# Minibinder variants against an actinomycete cupin domain protein

The target was the (S)-ureidoglycine aminohydrolase cupin domain-containing protein from Actinomycetes.

Target sequence: MNVIHNVAEITWPEPAEIAADRVTSGSPTASTLTLHSTKAAEFGLWYSTPGAFTTNHEGYEEYFHVIEGEGELVRDDGSRIPLIAGTTVYLEAGWRGRWVIRKTIIKSYTTVVGV

Starting binder sequence: DKELELKKVLEFTAKEDPEFYEALMNIKNPKLKKKAFDELIELYRKYGGDVQAEEFRADFLILRQKIMQEIEEDNQ

A model of the two together, with the target as the first chain:
């Protein structure tokens, strides 16, 4: 199925803890619902509960839209990208930083590899 | 347990990308086959075995492209 009308309709897969070596604060858990996958791209939905953890987009880019929640992305230089409902973000391949999540964030995303 | 980890990532591969799974199983060069399986195990471990994680799945697409190219080059 590839149509979801609102977040209440999402049947999330069993959530998992963010890997401990990535976690910098709290005990965040996440779930990913893949809507479609090609050989070069994925389209899906994701959430994470509050906490902070690192991310490294080595070899892939990401486009995402925040459906709900509150937090920020923090670049390696310390600059911040606020995230609230309605925020749309493009992250280039090689982007590094961390998520800081204060209220559970739900996002719609696309990742593209090979760039 | 390396055997179990390989089994788990190959089960994921067979379900998500049967074409890639078939290519992996049909590798004739034993050094290439071992290298590909070891890389899949390393990826599985990197994300704690969470094959549903967004980042695992992105890295899986990258690894698939690398291995498929290596298979194509080995067949020439």
């Amino acid at each position: 199925m590839n149509v979801i009308h609102n977040v209440a309709e999402i049947t999330w897969p069993e959530p998992a803890e963010i890997a401990a070596d990535r976690v910098t604060s709290g005990s965040p858990t996440a779930s990913t619902l893949t809507l479609h996958s090609t050989k070069a791209a994925e389209f899906g939905l994701w959430y994470s509960t509050p906490g902070a953890f690192t991310t490294n987009h080595e070899g892939y880019e990401e486009y995402f839209h925040v459906i709900e929640g509150e937090g920020e992305l923090v670049r390696d230089d310390g600059s911040r990208i606020p995230l609230i409902a309605g925020t749309t973000v493009y992250l280039e391949a090689g982007w590094r930083g961390r998520w800081v999540i204060r209220k559970t964030i739900i996002k719609s995303y696309t990742t593209v590899v090979g760039v | 347990d390396k055997e179990l980890e390989l089994k788990k990532v190959l089960e994921f591969t067979a379900k998500e990308d049967p074409e890639f799974y078939e290519a992996l199983m049909n590798i004739k060069n034993p050094k290439l086959k071992k290298k590909a399986f070891d890389e899949l195990i390393e990826l599985y471990r990197k994300y704690g075995g969470d094959v549903q994680a967004e980042e695992f799945r992105a890295d899986f697409l990258i690894l698939r492209q690398k291995i498929m190219q290596e298979i194509e080059e080995d067949n020439q």

All structures and binding effects described here were predicted by computation, and none was measured in a laboratory.

## The loop leading into helix 4

The first round made D50G in the starting binder, the initial template, and predicted binding fell sharply. This loop aspartate had only grazed target A16, so its contacts did not explain why the glycine variant could not be placed reliably on the target. Glycine may have loosened the approach to the binder's helix 4.

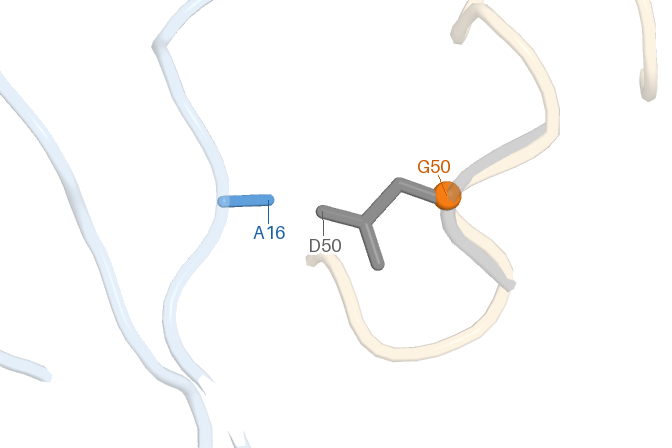
D50G is overlaid on the template's pose near target A16, with the old side chain in gray, the new residue in orange and the target in blue. Each close-up shows one of several predicted models, with close polar atoms joined by dashes; the description keeps to bonds found in a majority of the models.

Q52H, in the same loop, was also predicted to weaken binding greatly. The glutamine had made a backbone hydrogen bond with target T32, whereas the histidine variant gave no dependable complex. Such a bond need not depend on the side chain, so the ring may have acted indirectly, by changing how the loop sat.

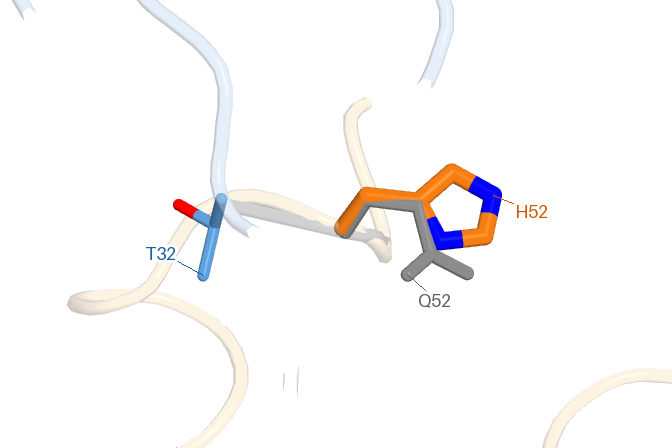
Q52H is shown on the template's pose beside target T32.

## Along the binding face of helix 4

With A58W, computed binding went down steeply. The alanine in helix 4 had rested against target Y60, and with tryptophan the binder found no convincing position. A large indole probably could not fit where a methyl group already reached the target's surface.

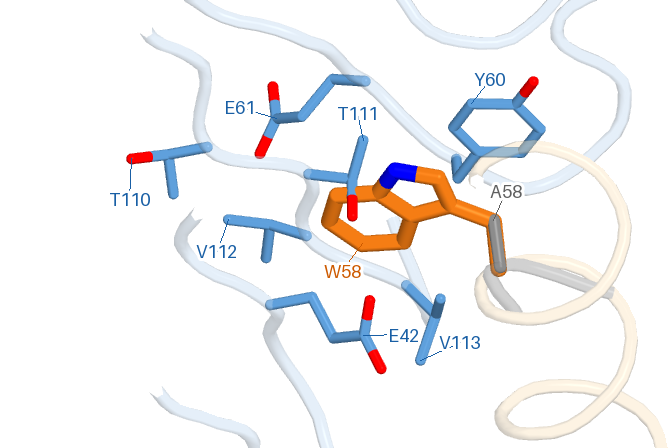
A58W is overlaid on the template's pose among target residues including Y60, T111 and V113.

Round four tried R64N, farther along the helix, and predicted binding was greatly reduced. The arginine had lain against target K39 even though both were positively charged. Long side chains can pack through their hydrocarbon stems, and asparagine, which left the binding mode uncertain, may have been too short to do so.

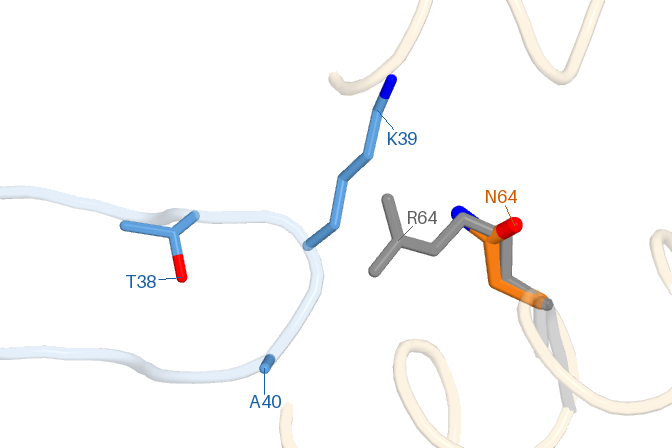
R64N appears on the template's pose with target T38, K39 and A40.

R64T likewise brought a large drop in computed binding. No reliable complex emerged to show what became of the contact with target K39. Threonine also lacks arginine's reach, and its branching close to the backbone tends to suit helices poorly.

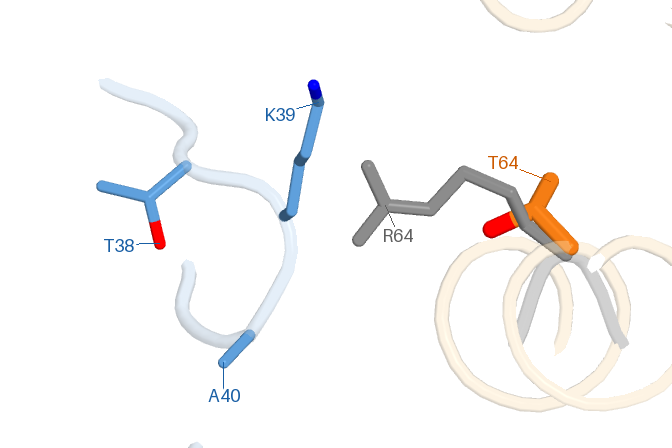
R64T is superimposed on the template beside target T38, K39 and A40.

## The patch around target R22

The next mutation, E55W, was predicted to weaken binding severely. This glutamate, near the start of helix 4, had formed a salt bridge with target R22 and a hydrogen bond with target T55. Tryptophan removed the charge and added bulk, and either could have explained why the variant had no well-defined placement.

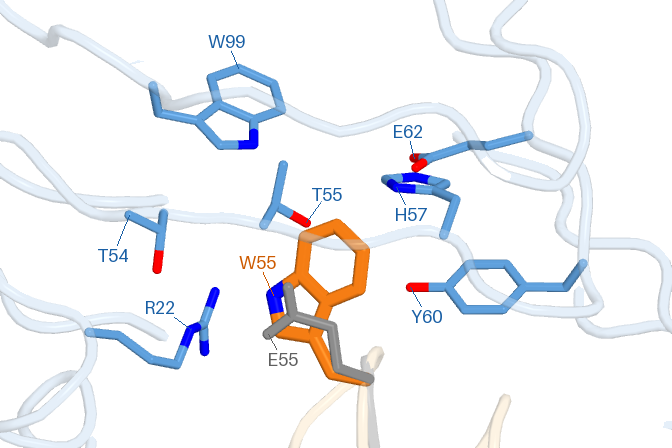
E55W is laid onto the template's pose near target R22, T55, Y60 and W99.

E55L cut predicted binding heavily as well. Leucine is much nearer glutamate in size, but it could offer neither a charge to target R22 nor a hydrogen bond to target T55. The complex was again uncertain, suggesting that bulk was not the whole problem.

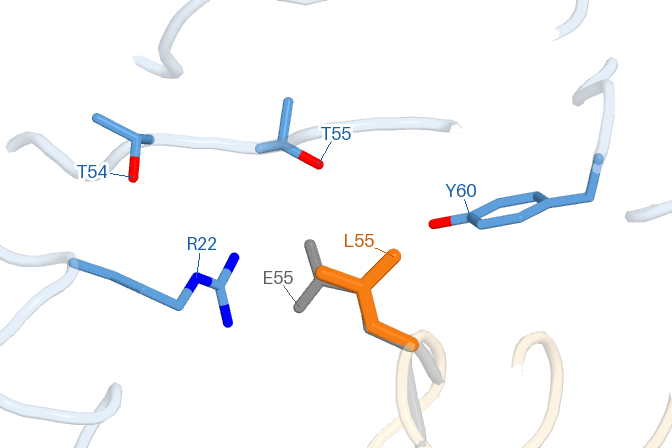
E55L is shown on the template's pose with target R22, T55 and Y60.

Round eight made E55N, and computed binding went far down. Asparagine can form hydrogen bonds, but it is shorter than glutamate and neutral, and it gave no trustworthy bound structure. Polarity alone apparently could not replace the salt bridge to target R22.

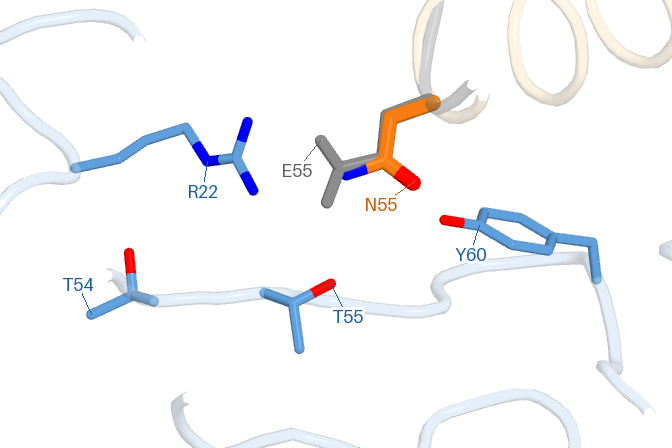
E55N is overlaid on the template near target R22, T55 and Y60.

## Against the target's strands

Predicted binding was much reduced by L61H. The leucine in helix 4 had nestled among target K39, A41 and V113, where a loop meets the strands, and the histidine variant could not be positioned with confidence. A polar ring was probably a poor match for methyl groups and a lysine's hydrocarbon stem.

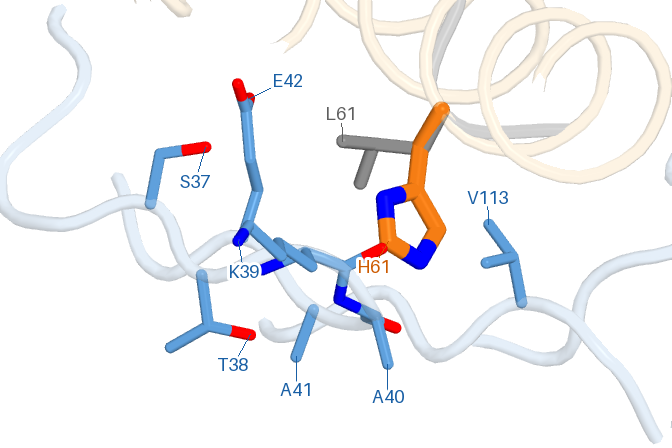
L61H is set on the template's pose among target residues including K39, A41 and V113.

In round ten, R57T lowered computed binding drastically. From helix 4, the arginine had packed against target T34 and E42, hydrogen bonding to the former and forming a salt bridge with the latter. Threonine lacked the charge and presumably the reach, and no credible complex was obtained. The starting design was still the template.

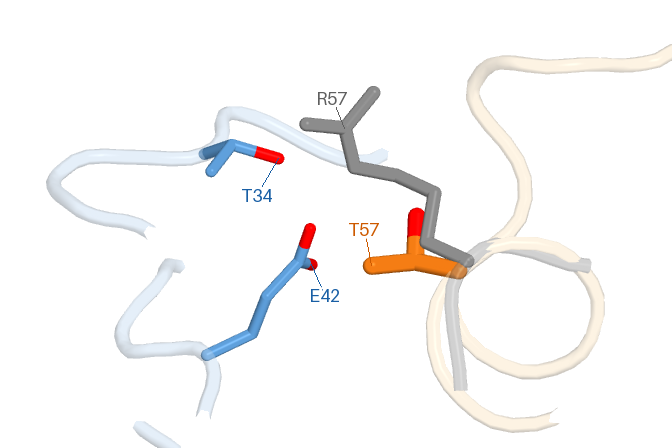
R57T is superimposed on the template with target T34 and E42.

Round eleven made E54M, which was predicted to strengthen binding. The glutamate, early in helix 4, had formed a salt bridge with target K107 and touched target Y109 and T111, but it also lay close to the negative charge of target E62. Methionine kept the backbone hydrogen bond to target T32 and packed against target E62 and Y109.

Replacing that repulsion with a flexible, nonpolar side chain plausibly outweighed the lost salt bridge. The gain came even though binder E16 now sat near the like-charged target E42. The E54M variant became the template.

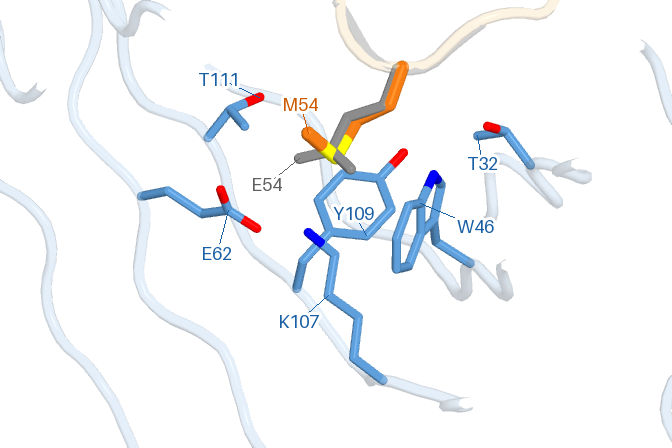
E54M is shown with target T32, W46, E62, K107, Y109 and T111.

## The start of helix 4 and the adjoining loop

On this template, E55I sent computed binding sharply down. Binder E55 had retained its salt bridge to target R22, which isoleucine could not make, and the variant had no dependable placement. The neighboring methionine evidently did not make that glutamate dispensable.

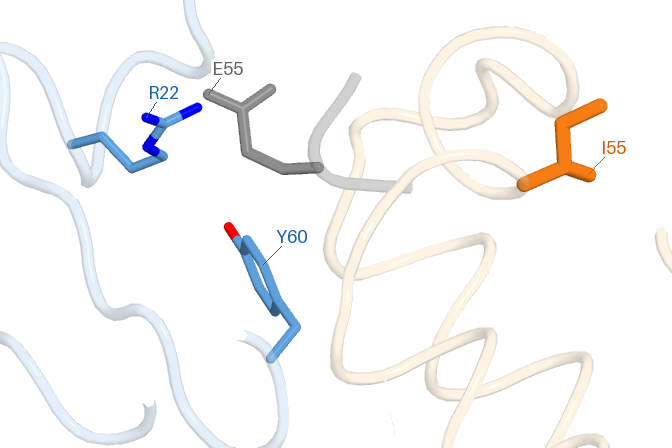
E55I is laid onto the template's pose beside target R22 and Y60.

E55Y, too, was predicted to weaken binding by a wide margin. Here a complex could be modelled, with the tyrosine lying against target R22 in place of the salt bridge. Aromatic rings often pair well with arginine, but this contact seemed a poor substitute for an opposite charge.

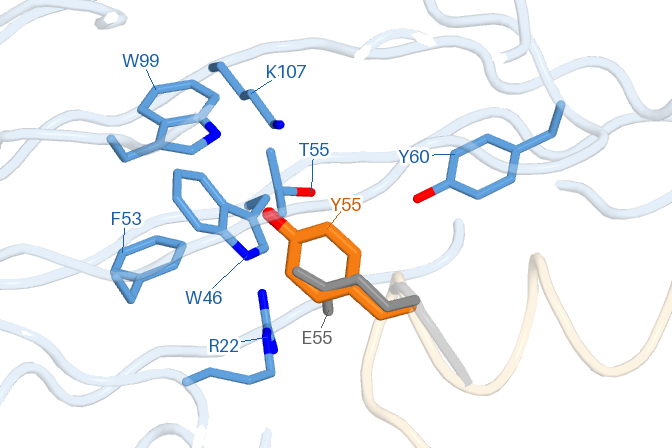
E55Y appears among target residues including R22, W46, F53 and Y60.

Round fourteen introduced Q52E, and predicted binding was essentially unchanged. In this template the loop glutamine only brushed target T32, as did the glutamate, while binder M54 picked up contact with target T111. Glutamate's similar shape may explain why it was tolerated when histidine was not, although the two were tried on different templates. The mutation was not carried forward.

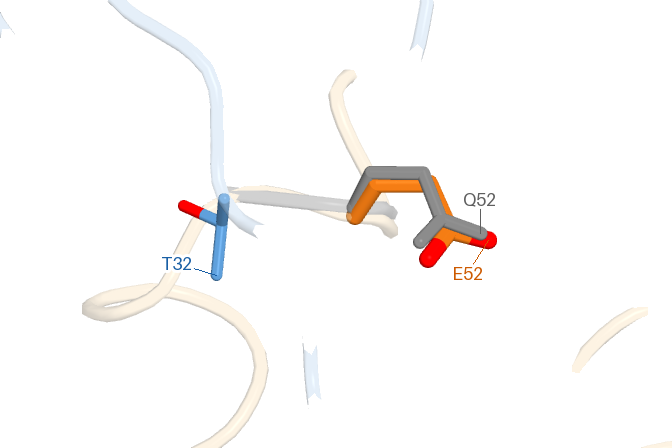
Q52E is shown next to target T32.

A58V left computed binding about where it had been. Valine kept the contact with target Y60 and reached target T111. Elsewhere, binder M54 exchanged its packing against target E62 for target T32 and W46, and binder L61 met target A40. The site appeared to have room for valine, though not for tryptophan, but the added contacts brought no clear benefit, and the template kept its alanine.

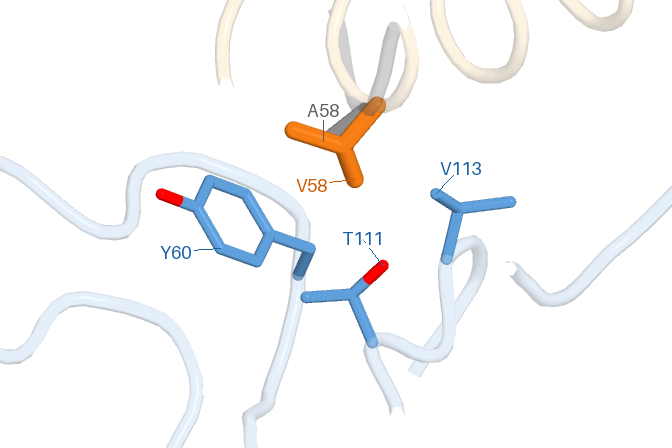
A58V is drawn with target Y60, T111 and V113.

With E55Q, predicted binding was greatly reduced. Glutamine gave up the salt bridge to target R22 and instead hydrogen bonded to target Y60 and the backbone of target N56, while binder M54 shifted from target E62 to W46. Because glutamine nearly matches glutamate in size and shape, this was the clearest sign that the charge itself mattered.

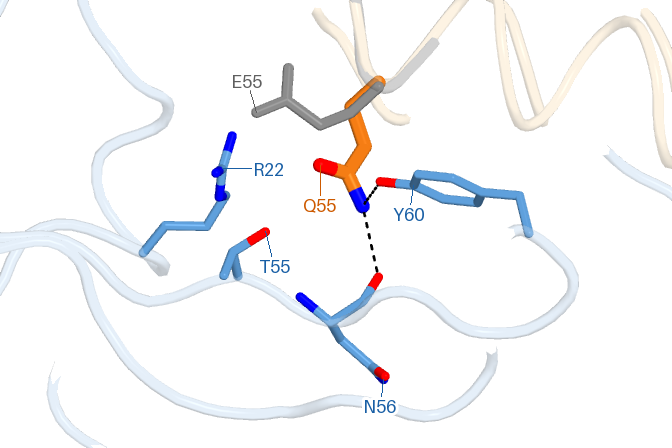
E55Q is shown among target R22, T55, N56 and Y60.

A large fall in computed binding followed E55A. Trimming the side chain to a methyl group removed the partner of target R22, and the binding mode became uncertain. Alanine favors helices and is unlikely to clash, so the missing carboxylate was again the likeliest cause.

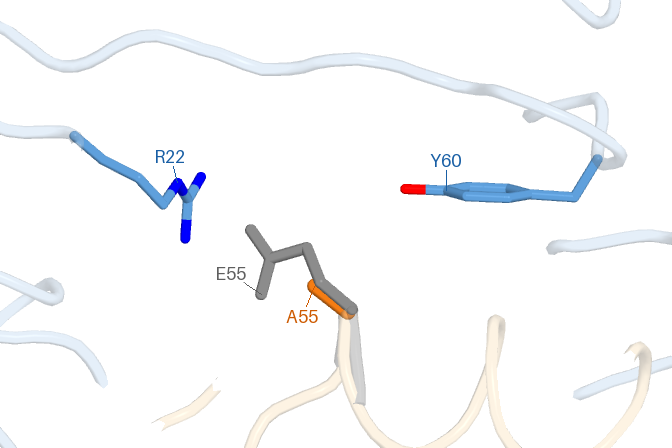
E55A is overlaid on the template's pose near target R22 and Y60.

## Helix 4 beside the target's loops

Round eighteen made R64K, and predicted binding was reduced. In this template the arginine packed against target K39 and hydrogen bonded to its backbone, whereas lysine held no lasting contact with the target. The salt bridge from binder E19 to target K39 and the hydrogen bond from binder R57 to target T34 also disappeared, as did the like-charge approach of binder E16 to target E42. Since lysine preserved the positive charge, arginine's reach and guanidinium group probably counted for more. The template kept R64.

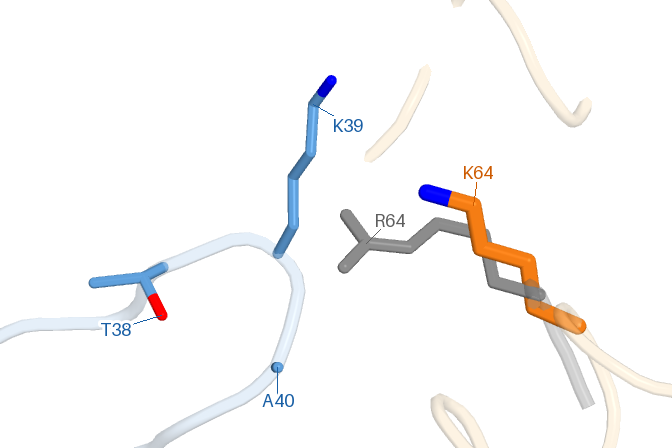
R64K is drawn beside target T38, K39 and A40.

Round nineteen made I62V, and computed binding went up. Valine touched the same target residues as isoleucine, G59, Y60 and V113, so the local contacts did not explain the gain. Farther back along the helix, however, binder M54 added packing against target T32, W46 and K107. The smaller side chain may have let helix 4 seat better, though A58V had produced some of those contacts without a clear gain. I62V was carried forward.

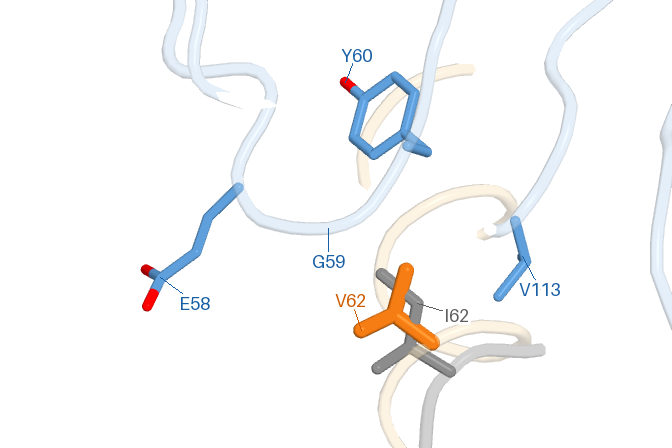
I62V is shown with target E58, G59, Y60 and V113.

## The interface as a whole

The best design of the series combined E54M and I62V. Its complex was modelled with confidence, and its predicted binding was much improved over that of the starting binder.

Final binder sequence: DKELELKKVLEFTAKEDPEFYEALMNIKNPKLKKKAFDELIELYRKYGGDVQAMEFRADFLVLRQKIMQEIEEDNQ

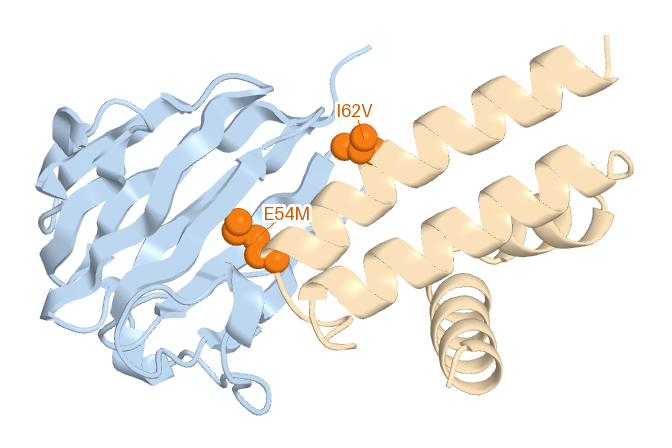
The whole final complex is shown with the target in pale blue, the binder in pale orange and the side chains from E54M and I62V as orange spheres.

The predictions favored an interface carried by helix 4, with charged residues where the target offered a clear partner. Binder position 55 called for glutamate opposite target R22, since every neutral replacement tried, whether small, polar, aliphatic or aromatic, greatly reduced computed binding. Arginine was preferred at binder position 57, facing target T34 and E42, and at position 64, alongside target K39, where even lysine fell short.

Between these polar contacts, the predictions favored nonpolar side chains of fitting size. Binder position 54 did better with methionine than with an acid beside target E62, and position 61 did better with leucine than histidine against target A41 and V113. Near target Y60, small residues were preferred: alanine or valine at binder position 58, and valine at 62.

By the same predictions, a designer should avoid neutralizing binder E55, shortening either arginine, putting a bulky ring at position 58, or introducing glycine at 50 or histidine at 52 in the preceding loop.